# Designing an antibody Fv against a ferric uptake regulator

Our target is a ferric uptake regulator family protein from Bacillaceae. The site we are looking at combines a helix near its N-terminus, a patch further along the chain, and the tail of the sequence shown.

Target sequence: MSTDEYLLFLKQNGYHITNQRRVLISFFCDRQDAELSAQQVIDHLKNTNKRISFDTVYKNLSLFVELGFLNCREDETTKTFSLNIVDSPVYY

Starting Fv: VH: EVQLQQSGPELVKPGASVKISCKTSGYTFTNHNMYWVKQSLGKSLEWIGGNNFLRNIATYKQFFKGKATLTVDKSSSTAYMELRSLTSEDSAVYYCARGGRYLIYLFDFWGQGTSVTVSS VL: DIVMTQSQKFMSTSVGDRVSVTCKSSQNIDSYLAWYQQKPGQSPKALIYSASTRFSGVPDHFTGSGSGTDFTLTISNVQSADLAEYFCQQIDTDPTTFGGGTKLEIK

The two are predicted to dock like this:
């Protein structure tokens, strides 16, 4: 799915399209093989926006896992997030 | 295998009500919204509304507010549409249709249709 | 509401021909358009989404194209099994709306 398709889903389910949500979705869509911790995501985003809090990023990442946009995998010490590439409709 | 099985044809009198069922199988019922579509003879498809499981609400096209009531029974994976105060204009084939996982208005699976005939 | 217009209500063709079914939206919908096929006596079946992406199992002689307001479903090398009515649907803006349909007859 493209960035715009994820944003359409948010809108159609009553979520606000905040700048951080747009940036996070675009970030993962551009890095489809990436598996990143919340801190690694924040580090990339701070290059473009210095007022980003960990709590806000983490809440949005958690939301995106709940919505199925992202997968979350936990090793012994670290949670990592990656784009969930799932579900083509099947006919016959 | 995803299946949407609708209840059988209805022949009813003006002023009556009818309740159409759509029993689903082959997928997790609450992972996809359920929608209803009207097809009158010689006319196009018209979206009636649906149950949005993420938001836990029913949504309706304005014209069908007060005409249709959309409910679900999660324990039986079954959706229902009740049509009230029937007139000859309500005579149509009615479909349930499953929304796509993320393109929620993409109807990827359809029921077989339920014919409703309102006799004069 | 967004009006979806399929200007041709009927099209008649022969096996092996190429036909184009057109659909026009009353406003920009980017690529958020789906095509459905409804054979006589059957429910609609999804053919194409996002203007040009075929659903799994849809024959490759069905091709979707267009963006913005003008969209086309092209059926190359028409088969007798393609006898159906074809509907476009915009999935961009609430409420979702359908075109009036185009009935393809095969001689």
């Amino acid at each position: 799915m493209s960035t715009d398709e994820y944003l359409l889903f948010l809108k159609q389910n009553g979520y606000h399209i905040t700048n951080q949500r747009r940036v996070l979705i675009s970030f993962f869509c551009d890095r489809q093989d990436a598996e990143l911790s919340a801190q690694q995501v924040i580090d990339h985003l701070k290059n473009t926006n210095k007022r980003i809090s960990f709590d806000t990023v983490y809440k949005n990442l958690s939301l995106f896992v709940e919505l199925g946009f992202l997968n979350c995998r936990e090793d012994e010490t670290t949670k990592t997030f990656s784009l969930n590439i799932v579900d083509s409709p099947v006919y016959y | 295998e995803v299946q949407l099985q609708q209840s059988g044809p209805e022949l009813v009198k003006p002023g009556a009500s009818v309740k159409i069922s759509c029993k689903t199988s082959g997928y997790t019922f609450t992972n996809h919204n359920m929608y209803w579509v009207k097809q009158s003879l010689g006319k196009s498809l018209e979206w009636i509304g649906g149950n949005n499981f993420l938001r836990n609400i029913a949504t309706y096209k304005q014209f069908f507010k007060g005409k249709a009531t959309l409910t679900v029974d999660k324990s039986s994976s079954t959706a229902y549409m009740e049509l009230r105060s029937l007139t000859s204009e309500d005579s149509a084939v009615y479909y349930c249709a499953r929304g796509g996982r993320y393109l929620i208005y993409l109807f990827d699976f359809w029921g077989q249709g339920t014919s409703v005939t309102v006799s004069s | 509401d967004i009006v979806m217009t399929q200007s041709q209500k009927f099209m008649s063709t022969s096996v092996g021909d190429r036909v184009s079914v057109t659909c026009k939206s009353s406003q920009n919908i980017d690529s958020y358009l789906a095509w459905y096929q409804q054979k006589p006596g059957q429910s609609p079946k999804a053919l194409i989404y996002s203007a040009s992406t075929r659903f799994s199992g849809v024959p490759d002689h069905f091709t979707g194209s267009g963006s913005g307001t003008d969209f086309t479903l092209t059926i190359s090398n028409v088969q007798s099994a393609d006898l159906a009515e074809y509907f476009c649907q915009q999935i961009d803006t609430d409420p979702t709306t359908f075109g009036g349909g185009t009935k393809l007859e095969i001689k």

Numbering is sequential along each chain, with no antibody scheme. Binder residues are labelled VH or VL, and unlabelled ones belong to the target. All the structures and binding effects we discuss are computed, and none has been tested experimentally.

## Round 1: VH Y102L

We begin in CDR-H3, where VH Y102 lies against target M1, F9 and F69 and hydrogen-bonds to the G68 backbone. Against the starting design, the leucine variant wins on predicted affinity and becomes the incumbent.

Leucine gives up the hydrogen bond, keeps the packing and adds Y6, while VL P59 meets target Y92. This greasy patch seems to value nonpolar contact over a hydroxyl.

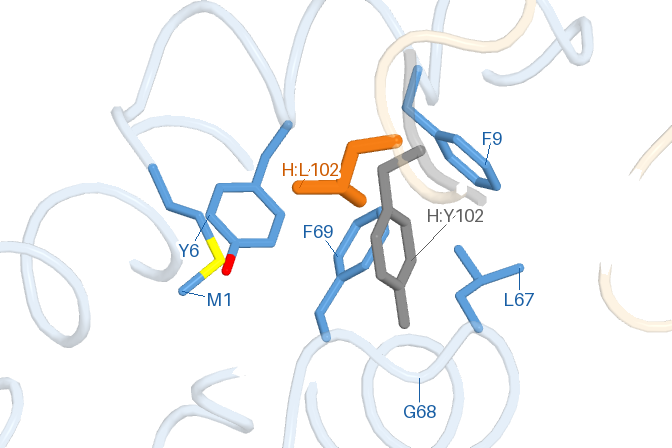
VH Y102L beside target M1, Y6, F9 and F69, with the old side chain gray, the new one orange and the target blue. In every panel, a dashed line is a polar contact in that particular model; the description keeps to bonds found in a majority of the models.

## Round 2: VH L102F + VL Y32F

VH L102 occupies that patch, and VL Y32, in CDR-L1, touches target L8 and hydrogen-bonds to the D4 backbone. Where both become phenylalanine, predicted affinity climbs, and we keep the pair.

VH F102 trades Y6 for G68 and V86, and VL F32 rests on D4, E5 and L8. Broader nonpolar packing probably helps, though we cannot divide the credit.

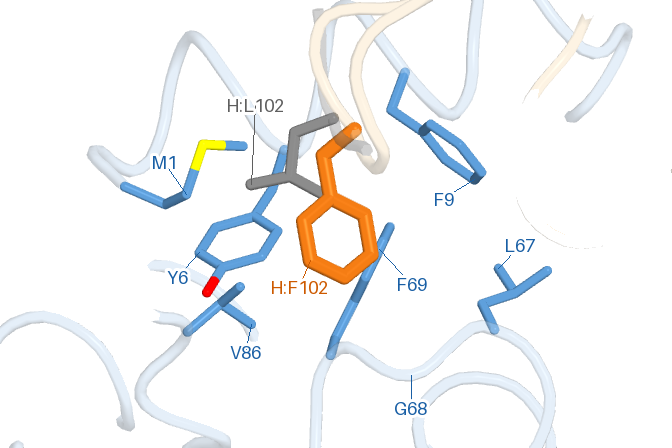
VH L102F among target M1, F9, G68, F69 and V86.

## Round 3: VL S31K + VL F55L + VL D92E

VL S31 has no stable partner, VL F55 contacts target P89 and Y91, and VL D92 grazes L8 and Q12. The triple variant's modeled affinity comes out ahead of the incumbent's, so all three carry forward.

VL K31 hydrogen-bonds to S2 and lies against E5, whose charge may suit it. VL L55 covers P89 and V90, the VL E92 backbone bonds to Q12, and VH F102 regains Y6. Any of these could contribute.

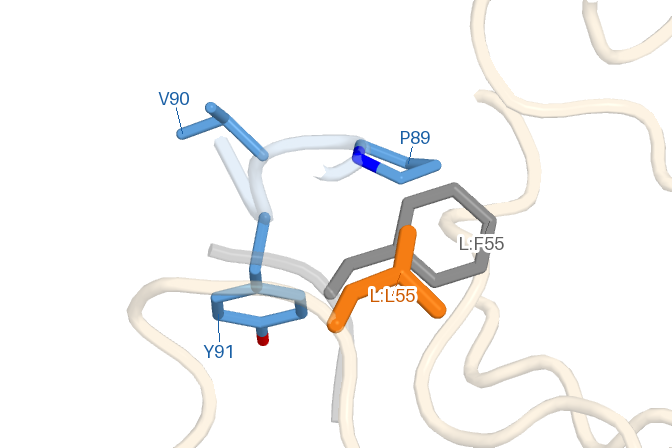
VL F55L beside target P89, V90 and Y91.

## Round 4: VH G100T + VL E92I

VH G100 makes no lasting contact, while VL E92 has its backbone bond to target Q12. With these mutations, affinity is expected to stay put, and the incumbent stands.

VH T100 reaches P89 and VH L103 picks up M1, without evident benefit. The Q12 bond survives, presumably because isoleucine offers the same backbone.

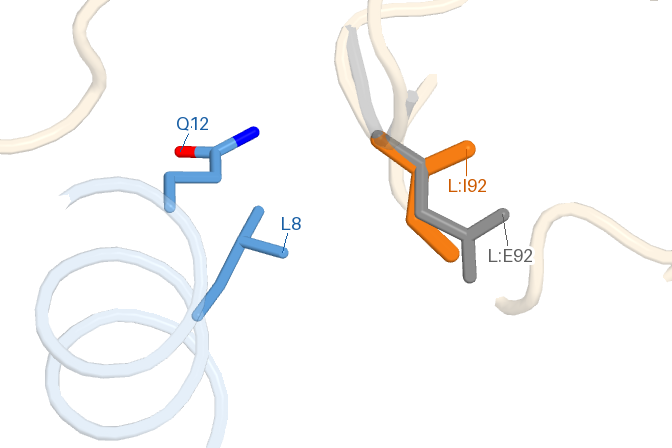
VL E92I near target L8 and Q12.

## Round 5: VH N52S + VH L103E

VH N52, in CDR-H2, hydrogen-bonds to target N13, and VH L103 leans on E5. The modeled complex suggests that this pair greatly loosens binding versus the incumbent, so we drop it.

The serine only brushes N13, the glutamate hardly meets M1 and P89, and VH F102 loses Y6. Serine may be too short, and E5 may repel the new negative charge.

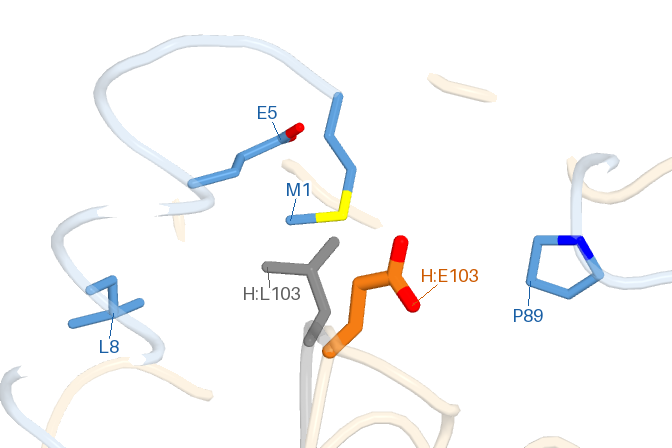
VH L103E with target M1, E5, L8 and P89.

## Round 6: VH I104A

VH I104 sits against F9 and Q12 on the target helix. Against the incumbent, the alanine variant loses heavily on predicted affinity and is set aside.

Alanine leaves F9 and scarcely reaches Q12, and VL K45 parts from target Y92. This lone mutation suggests that isoleucine's nonpolar bulk fills an important space.

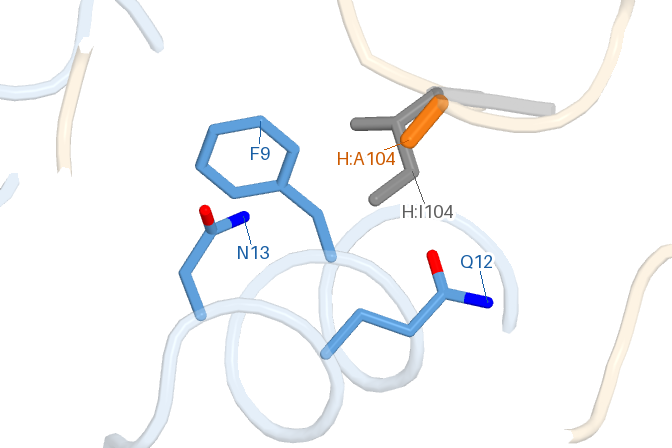
VH I104A facing target F9, Q12 and N13.

## Round 7: VH F102R

VH F102 contacts target M1, Y6, F9, G68, F69 and V86. Where arginine replaces it, predicted affinity falls sharply, so phenylalanine stays.

Arginine hydrogen-bonds to Y6 and the backbones of G68 and N84, but abandons F9 and F69. Those bonds apparently cannot repay lost aromatic packing and the cost of a charge in a hydrophobic patch.

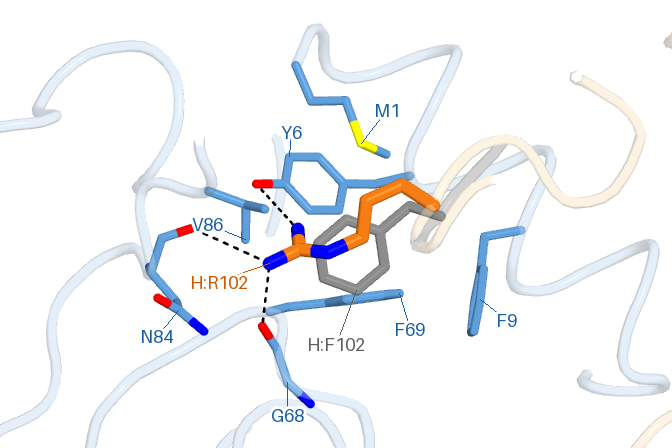
VH F102R among target Y6, F9, G68, F69 and N84.

## Round 8: VH R101Q + VH I104R

VH R101 skims target F9, L67 and G68, while VH I104 presses on F9 and Q12. This variant's computed affinity comes out far behind the incumbent's, and we keep neither mutation.

VH Q101 makes only glancing contacts. VH R104 hydrogen-bonds to Q12 but leaves F9, and VL S56 loses V90. Uncovering F9 echoes round 6, although the glutamine may share the blame.

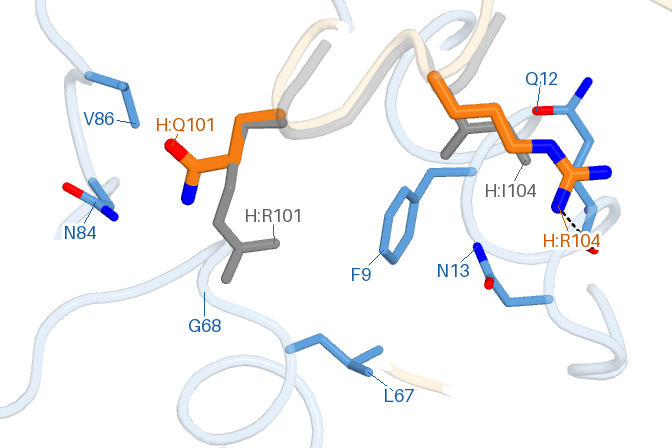
VH R101Q + VH I104R with target F9, Q12, N84 and V86.

## Round 9: VH F102Y + VL E92L

VH F102 fills the hydrophobic patch, and VL E92 bonds to target Q12. With these replacements, affinity is predicted to decrease, so the incumbent remains.

The Fv shifts. Tyrosine hydrogen-bonds to the L67, G68 and P89 backbones but loses Y6 and V86. VL L92 adds L8, while VL K45 and VL S56 lose packing on the target's tail. Satisfying the hydroxyl may disturb the wider fit, but we cannot exclude the leucine.

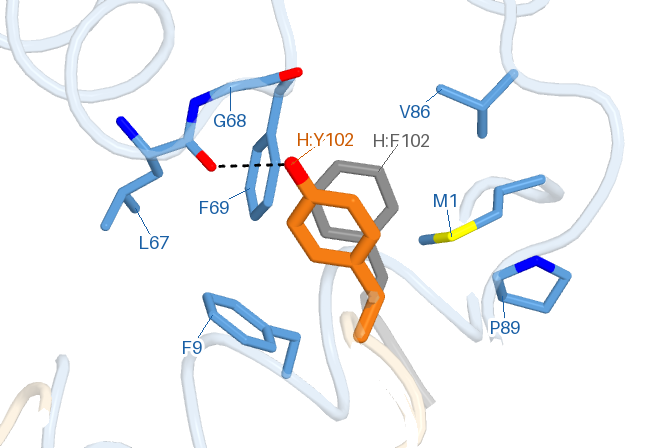
VH F102Y beside target F9, L67, G68, F69 and P89.

## Round 10: VL E92I

Now VL E92, with its bond to target Q12, changes alone. The model suggests that isoleucine leaves binding essentially unchanged, and the incumbent keeps glutamate.

The backbone bond persists, so the negative charge looks dispensable.

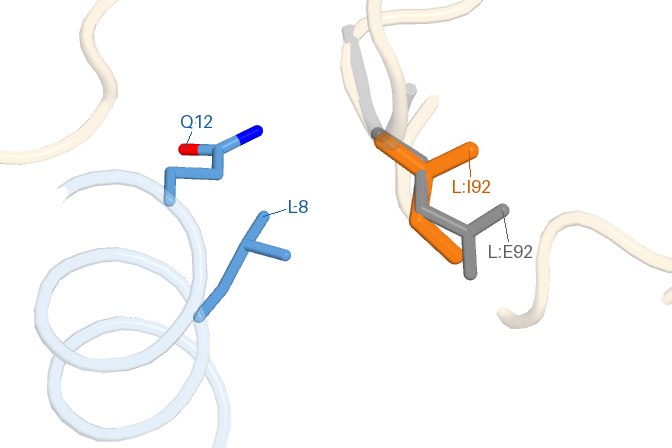
VL E92I alongside target L8 and Q12.

## Round 11: VH R101I + VL K31M

VH R101 lightly touches target F9, L67 and G68, while VL K31 engages S2 and E5. Against the incumbent, this variant loses by a wide margin on predicted affinity and is discarded.

The Fv repositions, with VH I101 lying along P89 to Y92 and forming backbone bonds there. Meanwhile VL M31 lacks the S2 bond, VH F102 loses Y6, and VL K45 releases Y91 and Y92. The new contacts may displace more valuable ones.

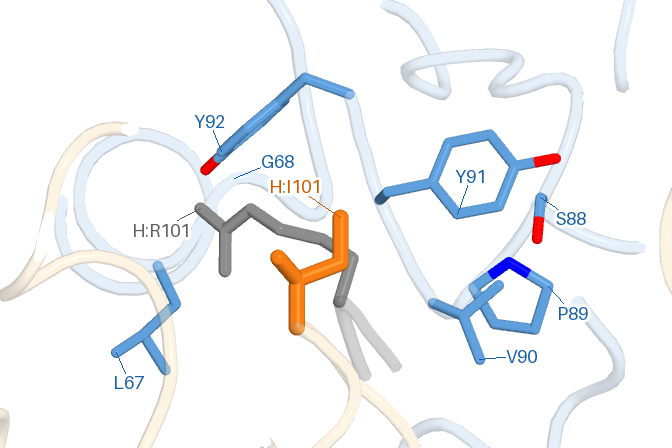
VH R101I with target L67, G68 and S88 through Y92.

## Round 12: VH L54R + VL E92D

VH L54 nestles against target F9, N13 and L67, and VL E92 bonds to Q12. Where both mutations are made, modeled affinity slips, and we retain the incumbent.

Arginine loses F9, aspartate loses the Q12 bond, and VH F102 comes off Y6. Either mutation could account for the decline.

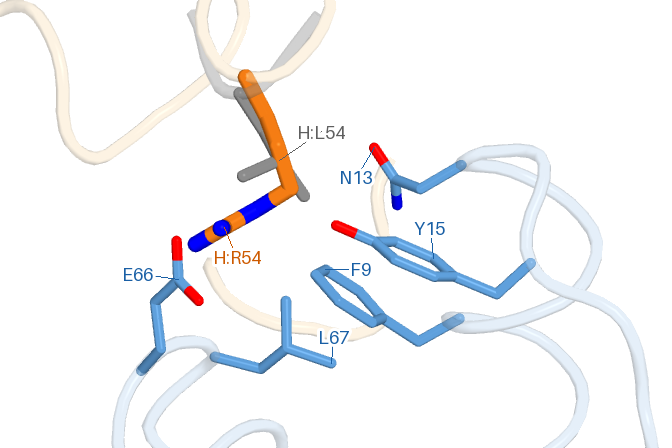
VH L54R near target F9, N13 and L67.

## Round 13: VH R101I + VH F102Q + VL F32Y

VH R101 borders the patch that VH F102 fills, and VL F32 covers target D4, E5 and L8. Set against the incumbent, this variant's predicted affinity comes out far behind, so nothing carries forward.

In a shifted pose, VH I101 meets P89, VH Q102 retains only M1, and VL Y32 only L8. VH I104 also loses F9. Replacing the central ring with an amide is a plausible cause, though it is not isolated here.

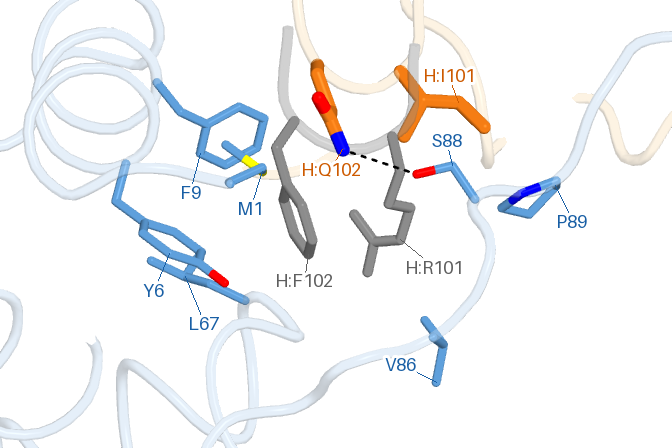
VH R101I + VH F102Q with target M1, Y6, F9 and P89.

## Round 14: VH F109Y

VH F109, at the end of CDR-H3, touches target Y92. With tyrosine here, predicted affinity stays about level, and the incumbent holds.

Tyrosine keeps Y92, adds P89 and hydrogen-bonds to the V90 backbone. The contacts do not explain why this brings no gain.

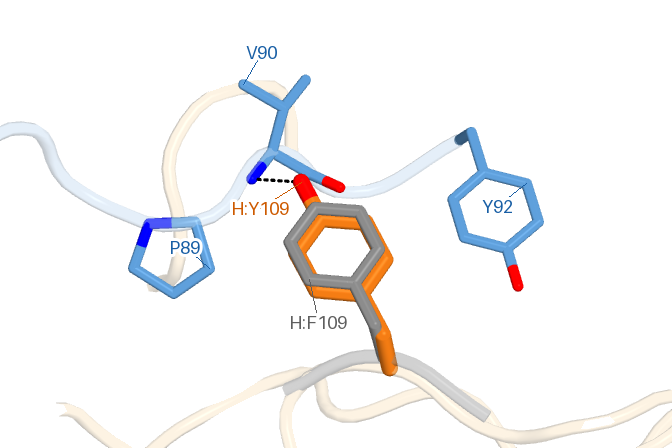
VH F109Y beside target P89, V90 and Y92.

## Round 15: VH R55W + VL S50N

VH R55 rests on target N13, and VL S50 hydrogen-bonds to E5. The modeled complex suggests that this pair loosens binding versus the incumbent, so we leave it out.

Tryptophan reaches Y15 and bonds to the N13 backbone, and asparagine still bonds to E5. However, VH L54 loses F9 and VL K31 loses S2, perhaps because the larger side chains displace their neighbors.

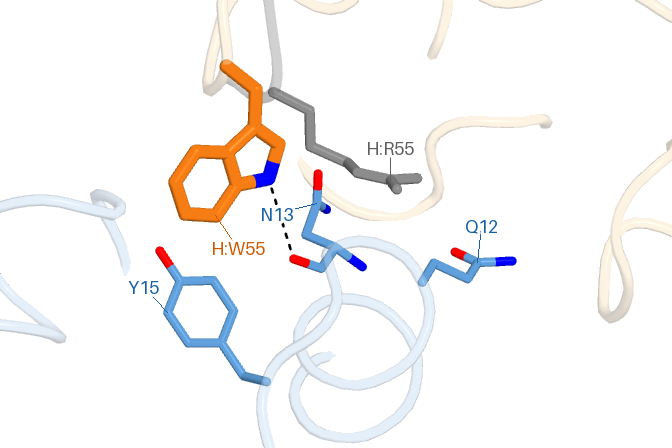
VH R55W next to target Q12, N13 and Y15.

## The best design and what this target wants

Our best design is the one from round 3, carrying VH Y102F + VL S31K + VL Y32F + VL F55L + VL D92E. It is predicted to bind far better than the start, and its interface is modeled with confidence.

Final Fv: VH: EVQLQQSGPELVKPGASVKISCKTSGYTFTNHNMYWVKQSLGKSLEWIGGNNFLRNIATYKQFFKGKATLTVDKSSSTAYMELRSLTSEDSAVYYCARGGRFLIYLFDFWGQGTSVTVSS VL: DIVMTQSQKFMSTSVGDRVSVTCKSSQNIDKFLAWYQQKPGQSPKALIYSASTRLSGVPDHFTGSGSGTDFTLTISNVQSADLAEYFCQQIETDPTTFGGGTKLEIK

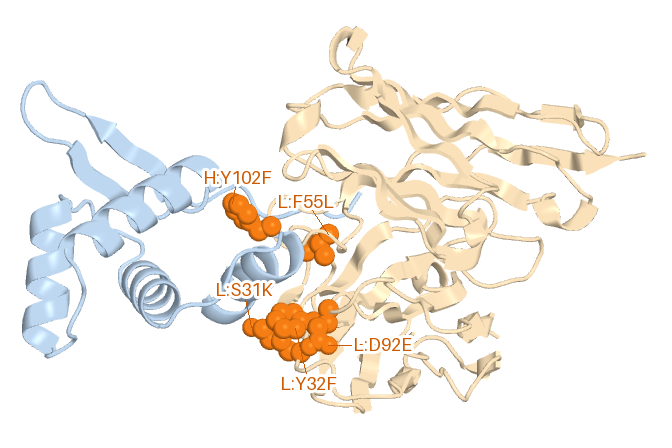
The final complex, with the target pale blue, the binder pale orange and side chains that differ from the start as orange spheres.

Above all, the predictions favor nonpolar cover around target F9: phenylalanine at VH 102, isoleucine's bulk at VH 104, and probably leucine at VH 54. On the weaker evidence of combined mutations, they also favor VH N52 bonding to N13, and VH L103, VL K31, VL F32 and VL S50 around E5. VL L55, VL S56 and nearby framework residues hold the target's tail. VL 92 bonds through its backbone and accepts glutamate or isoleucine, while VH 109 accepts phenylalanine or tyrosine.

The predictions disfavor charged or polar side chains in the F9 patch, a small one at VH 104, and possibly an acid near E5. They also reward none of the variants that add hydrogen bonds while giving up packing on F9.